# Nanobody edits against a UpxY family transcription antiterminator

The surface this nanobody covers is a patch of strands, flanking helices and loops on a UpxY family transcription antiterminator from uncultured Alistipes sp. It mixes charged side chains with aliphatic and aromatic ones. Every structure and every effect on binding described here comes from computational prediction, not from measurement.

Target sequence: MDNDRTCWFAVRTMYRNDLNVGRYLEARGAEVFIPMHYVDVKRGGVVRRMLEPVVRNIVFVRTCRSLLDRAKEELESKWAIRLFMNRETHEPIVIPEEQMRNFIAVAGTYDDQLLFLGIGEVDYKVGERVRIIAGPFRGAYGRLLRVKGHKRVVVEVESIMAVATTYMPTQMIEKIDDDAGR

Starting nanobody: QVQLVESGGGLVQAGGSLRLSCAASGRTLSNFGMGWFRQAPGKEREFVAAISGLSGSTYYADSVKGRFTISRDNAKNTVYLQMNSLKPEDTAVYYCAANPFTTRVVSDPSRYQYWGQGTQVTVSS

Residues are numbered sequentially along each chain, without an antibody numbering scheme. Edits always refer to the binder. Each design is built from and compared with the template, the best design so far.

## 1. S30G and T102I

Together, S30G in CDR1 and T102I in CDR3 probably reduce predicted affinity, so the template stays. The original residues only graze the target, S30 at L51 and T102 at E26, E31 and V32. The edited binder has no reliable placement, and such faint contacts do not explain why.

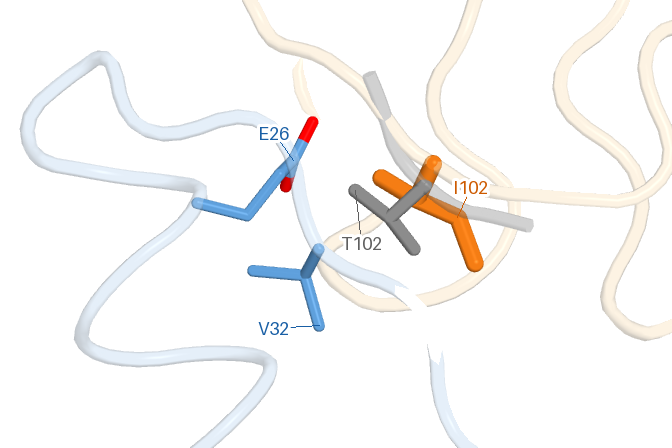
T102I near target E26 and V32, with the old side chain gray, the new one orange and target residues blue. Each close-up shows one of several predicted models, with close polar atoms joined by dashes; a bond that most other predictions lack is treated as absent in the text.

## 2. S52D and Y114T

The pairing of S52D in CDR2 with Y114T in CDR3 is computed to be unfavorable and is dropped. Binder S52 hydrogen-bonds to target E26, while Y114 only brushes target G108 and T109. The model cannot place the new design with confidence. An aspartate facing a glutamate plausibly brings repulsion, though its effect is not isolated.

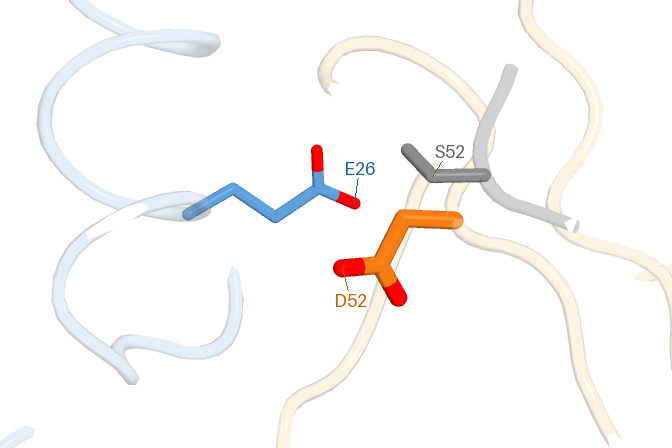
S52D beside target E26.

## 3. R27T, N31W and T102S

With R27T and N31W in CDR1 and T102S in CDR3, predicted affinity rises, and this design becomes the template. Where N31 scarcely reaches target L51, tryptophan lies against target L19, R23, M36 and L51 and hydrogen-bonds to the L51 backbone. Its broad ring suits this largely nonpolar patch.

Binder S102 turns a glancing contact into packing on target E26 and hydrogen bonds to the V32 backbone, including one from its own main chain. Binder T27 hydrogen-bonds to target Y38, replacing the arginine's packing there and its bond to the target Y110 backbone. The credit belongs to the set.

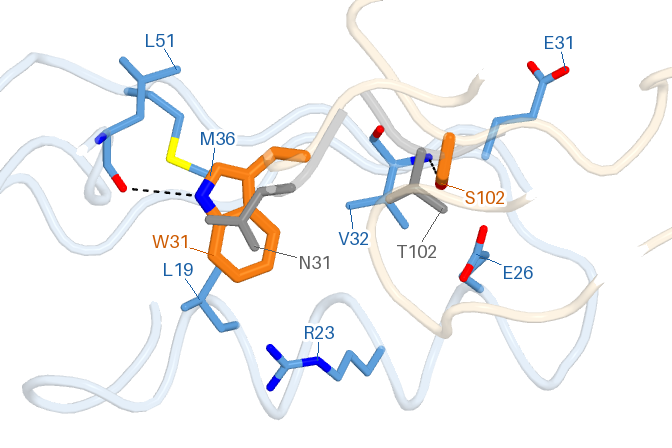
N31W and T102S with target L19, R23, E26, E31, V32, M36 and L51.

## 4. T28D and T103N

Predicted affinity falls sharply with T28D in CDR1 and T103N in CDR3, and neither is kept. In the template, the T28 backbone hydrogen-bonds to target Y38, and T103 both packs against and hydrogen-bonds to target E31. No dependable pose emerges after the edits, so the cause cannot be traced to either site.

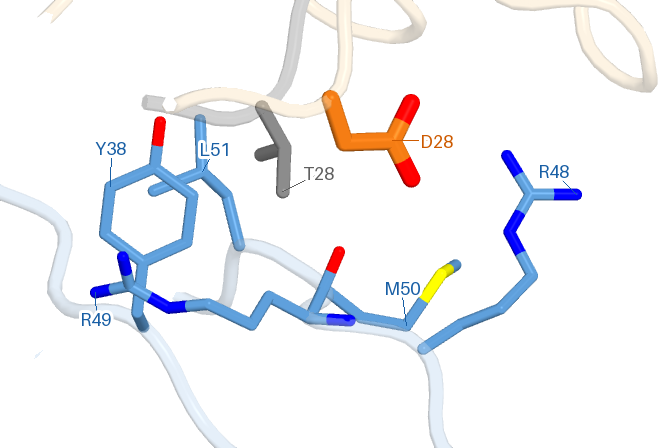
T28D near target Y38, R48, R49, M50 and L51.

## 5. L54S

L54S, in CDR2, is expected to reduce affinity greatly and is discarded. The leucine rests against target G22, R23, E26 and V32, with its backbone hydrogen-bonded to R23. With serine, the binder has no convincing pose. Since this edit stands alone, it suggests that nonpolar bulk between the helix and the strand anchors the complex.

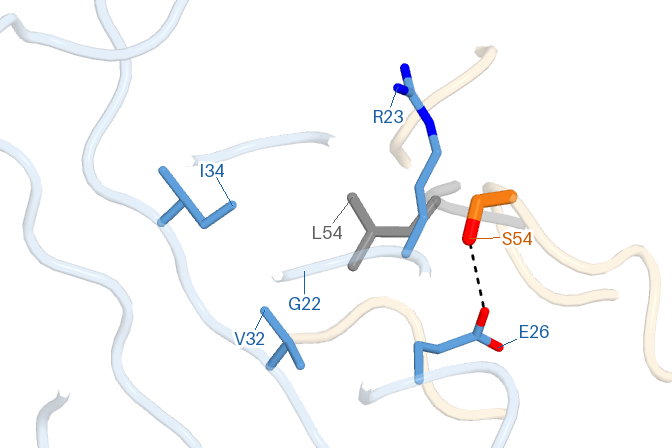
L54S among target G22, R23, E26, V32 and I34.

## 6. R111H

R111H, in CDR3, is computed to be unfavorable, leaving the template unchanged. The arginine forms a salt bridge with target E31, despite lying near the like-charged target R62. Histidine, shorter and mostly neutral, holds no lasting contact. The pose shifts, and packing is lost between binder F32 and target Y110 and between binder P100 and target G108. The salt bridge probably helps position the whole binder.

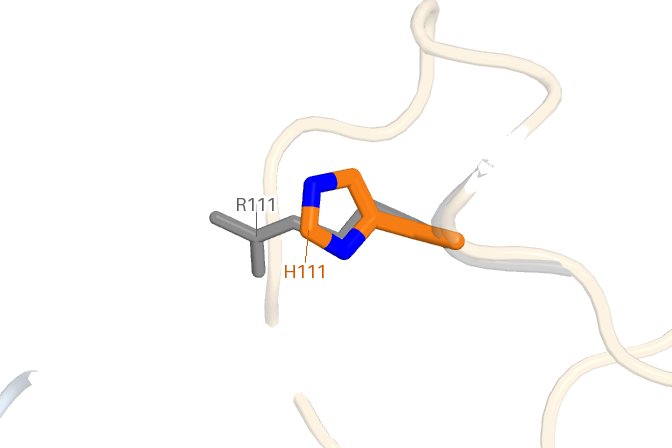
R111H, with the old binder laid onto the new pose and no target residue close enough to draw.

## 7. T27R, F32Y and R111G

Predicted affinity falls when T27R and F32Y in CDR1 join R111G in CDR3, so the template stands. Glycine gives up the salt bridge to target E31, and the binder adopts a different pose. Binder R27 leaves target Y38 for a salt bridge with E26, packing on E31 and bonds to the G29 and A30 backbones. Binder Y32 hydrogen-bonds to target E26, whereas F32 lies against target Y110. Losing R111 may explain the move, as in design 6.

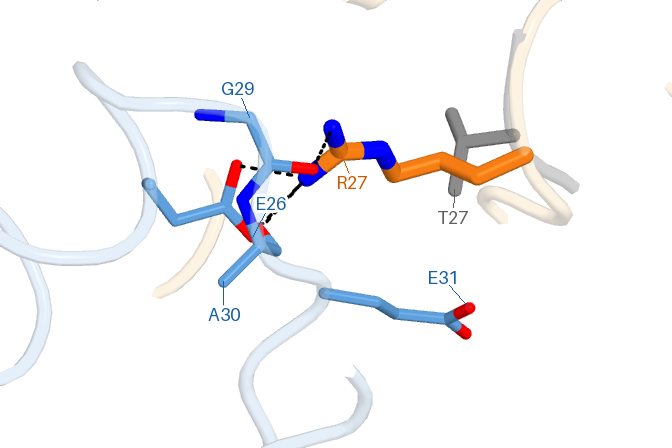
T27R with target E26, G29, A30 and E31, the old binder laid onto the new pose.

## 8. T27Y and R104I

T27Y in CDR1 with R104I in CDR3 is expected to reduce affinity and is not adopted. Tyrosine trades the hydrogen bond to target Y38 for packing on Y38 and R49. Isoleucine touches target A30 as well as the arginine's partner, G29, and binder T28 gains contact with target M50. However, binder S102 loses its packing on target E26 and its main-chain bond to V32, which may outweigh those additions.

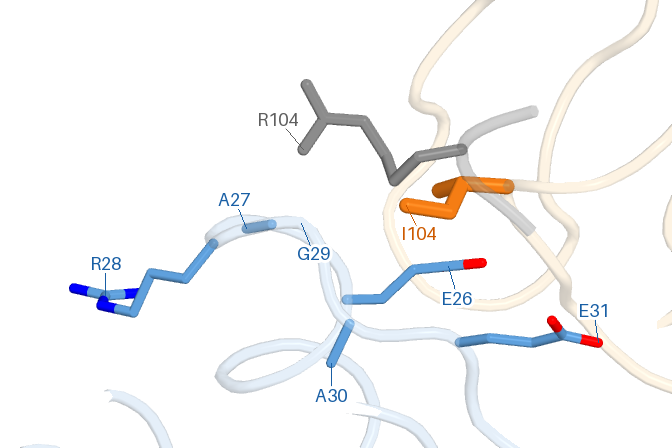
R104I beside target E26, A27, R28, G29, A30 and E31.

## 9. F101S and Q113Y

The CDR3 edits F101S and Q113Y are computed to be strongly favorable, giving a new template. Phenylalanine packs against target E31, F33 and I104. Serine keeps the E31 contact and adds a hydrogen bond to it, while neighboring binder P100 takes up F33 and I104, perhaps using the freed space. At position 113, a glutamine that skims the helix gives way to a ring lying across target R101, I104 and A105.

The gain comes despite lost hydrogen bonds from binder T27, P100 and T103 to target Y38, Y110 and E31, respectively. Neither edit is tested alone.

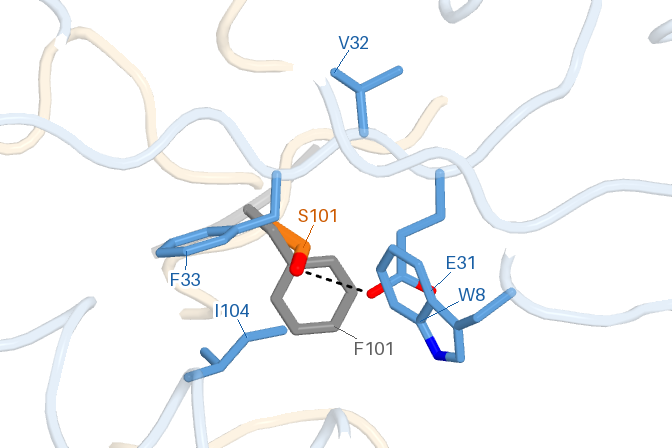
F101S with target W8, E31, V32, F33 and I104.

## 10. Y113F

Y113F, in CDR3, is expected to enhance affinity and is carried forward. Both rings cover target R101, I104 and A105, so the hydroxyl seems dispensable on this mostly nonpolar surface. Elsewhere, binder T27 gains a hydrogen bond to the target T109 backbone and T28 settles against target Y110, while the binder S55 backbone loses its bond to target E26.

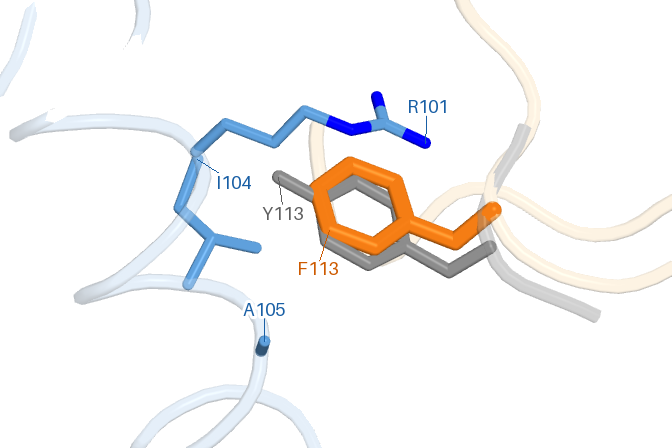
Y113F against target R101, I104 and A105.

## 11. T28S and F32Y

Predicted affinity rises with the CDR1 edits T28S and F32Y, and both enter the template. Serine loosens the threonine's packing on target L51 and Y110 to a light touch. Tyrosine keeps the phenylalanine's contact with target Y110 and adds a hydrogen bond to the G108 backbone, the likelier source of the gain. The same edit meets another partner in design 7, where the pose differs.

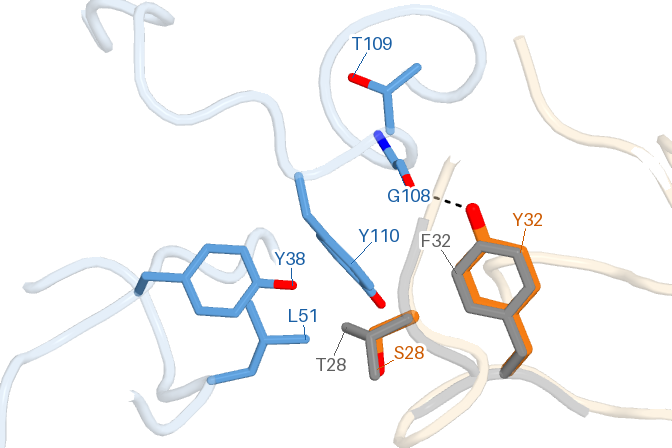
T28S and F32Y near target Y38, L51, G108, T109 and Y110.

## 12. S102Y

S102Y, in CDR3, leaves predicted affinity about the same, so serine stays. Tyrosine preserves the main-chain bond to target V32 and replaces a hydrogen bond to E26 with packing on E26 and V32. Changes elsewhere appear to balance: binder W31 gains target Y110, for example, while binder N99 loses its bond to target E31. The site evidently has room for a large side chain.

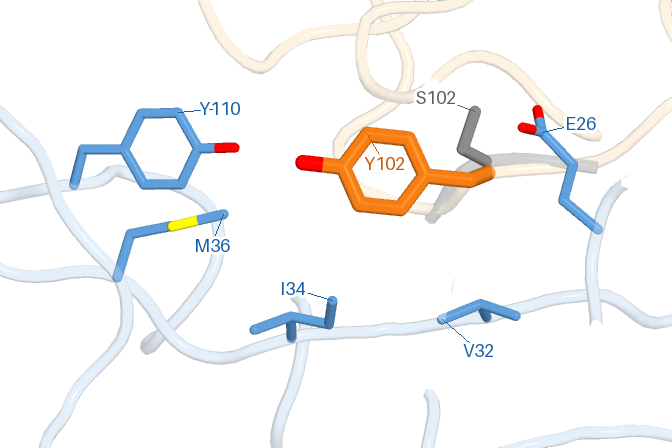
S102Y with target E26, V32, I34, M36 and Y110.

## 13. W31I, S101I and F113Q

Combining W31I in CDR1 with S101I and F113Q in CDR3 is computed to be very unfavorable, and the template is retained. Binder I31 keeps target M36 and L51 and reaches Y110, but loses L19 and the bond to the L51 backbone. Binder I101 packs against target W8, E31 and I104 but cannot supply serine's hydrogen bond. Binder Q113 hardly meets the helix. Bonds from binder N99 to target E31 and from binder S102 to target E26 also vanish, so the cost may be spread widely.

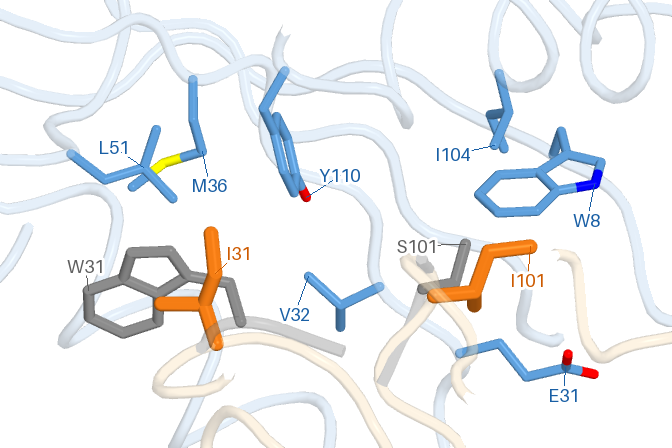
W31I and S101I with target W8, E31, V32, M36, L51, I104 and Y110.

## 14. F113W

F113W, in CDR3, is computed to be roughly neutral, and phenylalanine remains. The larger ring covers the same target residues, R101, I104 and A105, apparently with nothing further to gain. Binder N99 loses its bond to target E31, and binder R111 its salt bridge to target E97.

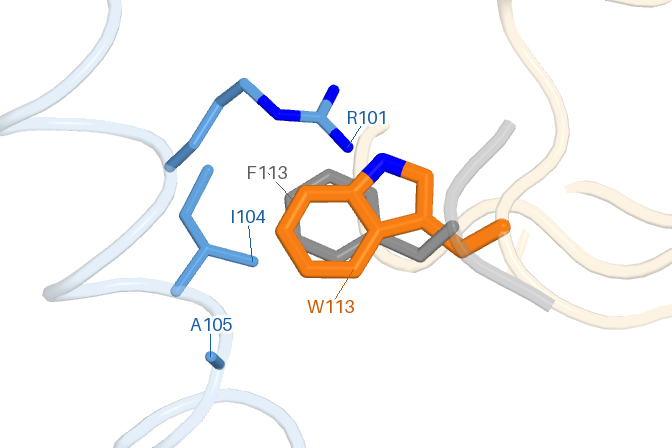
F113W against target R101, I104 and A105.

## 15. T27I, S101Q and F113T

Predicted affinity falls steeply with T27I in CDR1 and S101Q and F113T in CDR3, so none is kept. Binder I27 loses the bond to the target T109 backbone, and T113 abandons the helix. Binder Q101 leaves target E31, packing on F33 and I34 and hydrogen-bonding to Y110 and the I34 backbone. The links from binder N99 to target E31 and binder R111 to target E97 also go. As in design 13, losing both the ring at 113 and the serine at 101 is a likely cause.

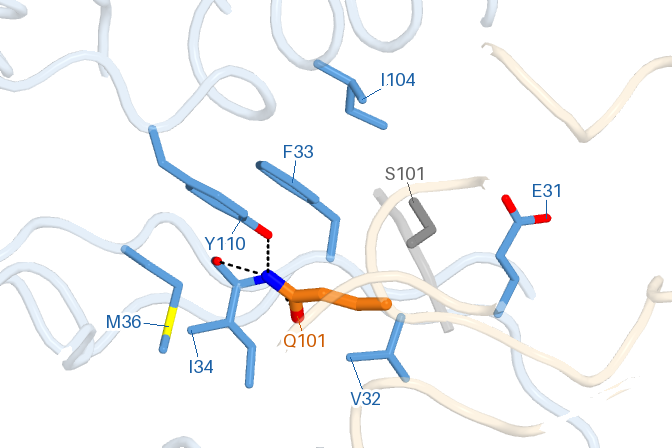
S101Q among target E31, V32, F33, I34, M36, I104 and Y110.

## 16. Y59H and S102E

Y59H in CDR2 with S102E in CDR3 is expected to reduce affinity substantially, and the template holds. Histidine loses the tyrosine's marginal contact with target E26. Glutamate keeps the main-chain bond to target V32 but not serine's bond to E26. Binder W31 and N99 also lose their hydrogen bonds to target L51 and E31. Since tyrosine fits at 102, negative charge near target E26 and E31 is a likelier problem than size.

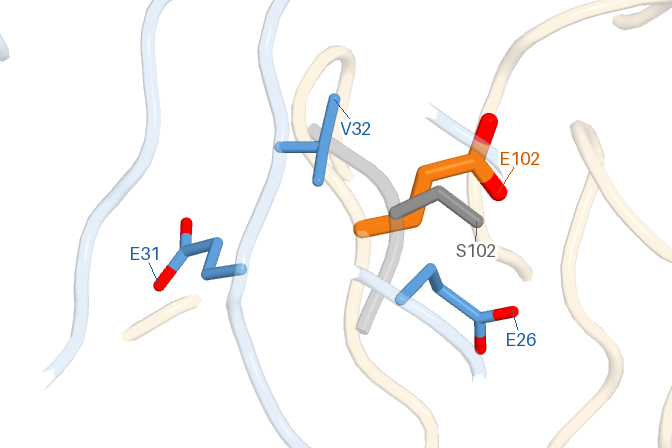
S102E near target E26, E31 and V32.

## The best design and what the target favors

Design 11 is the best overall, with a confidently modelled interface and far higher predicted affinity than the start. It carries R27T, T28S, N31W, F32Y, F101S, T102S and Q113F.

Final nanobody: QVQLVESGGGLVQAGGSLRLSCAASGTSLSWYGMGWFRQAPGKEREFVAAISGLSGSTYYADSVKGRFTISRDNAKNTVYLQMNSLKPEDTAVYYCAANPSSTRVVSDPSRYFYWGQGTQVTVSS

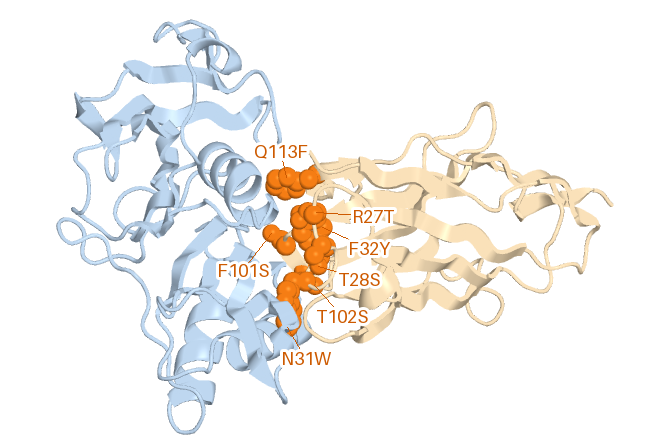
The whole final complex, target pale blue and binder pale orange, with side chains that differ from the start as orange spheres.

The predictions favor nonpolar anchors around a polar center. Binder L54 sits against target G22, E26 and V32, and W31 covers target L19, M36 and L51. Binder Y32 lies on target Y110 and bonds to the G108 backbone. Position 113 prefers an aromatic ring over target R101, I104 and A105, with phenylalanine and tryptophan ahead of tyrosine.

In the center, the target's glutamates are best served by hydrogen-bond donors and positive charge: binder S52, S55 and S102 for E26, and binder N99, S101 and R111 for E31. Position 102 also pairs its backbone with target V32 and accepts serine or tyrosine.

Single edits argue most directly against replacing binder L54 with a small polar residue or giving up R111. Combined edits, with less certainty, argue against acidic residues at 52 or 102, against isoleucine or glutamine at 101, and against removing the ring at 113.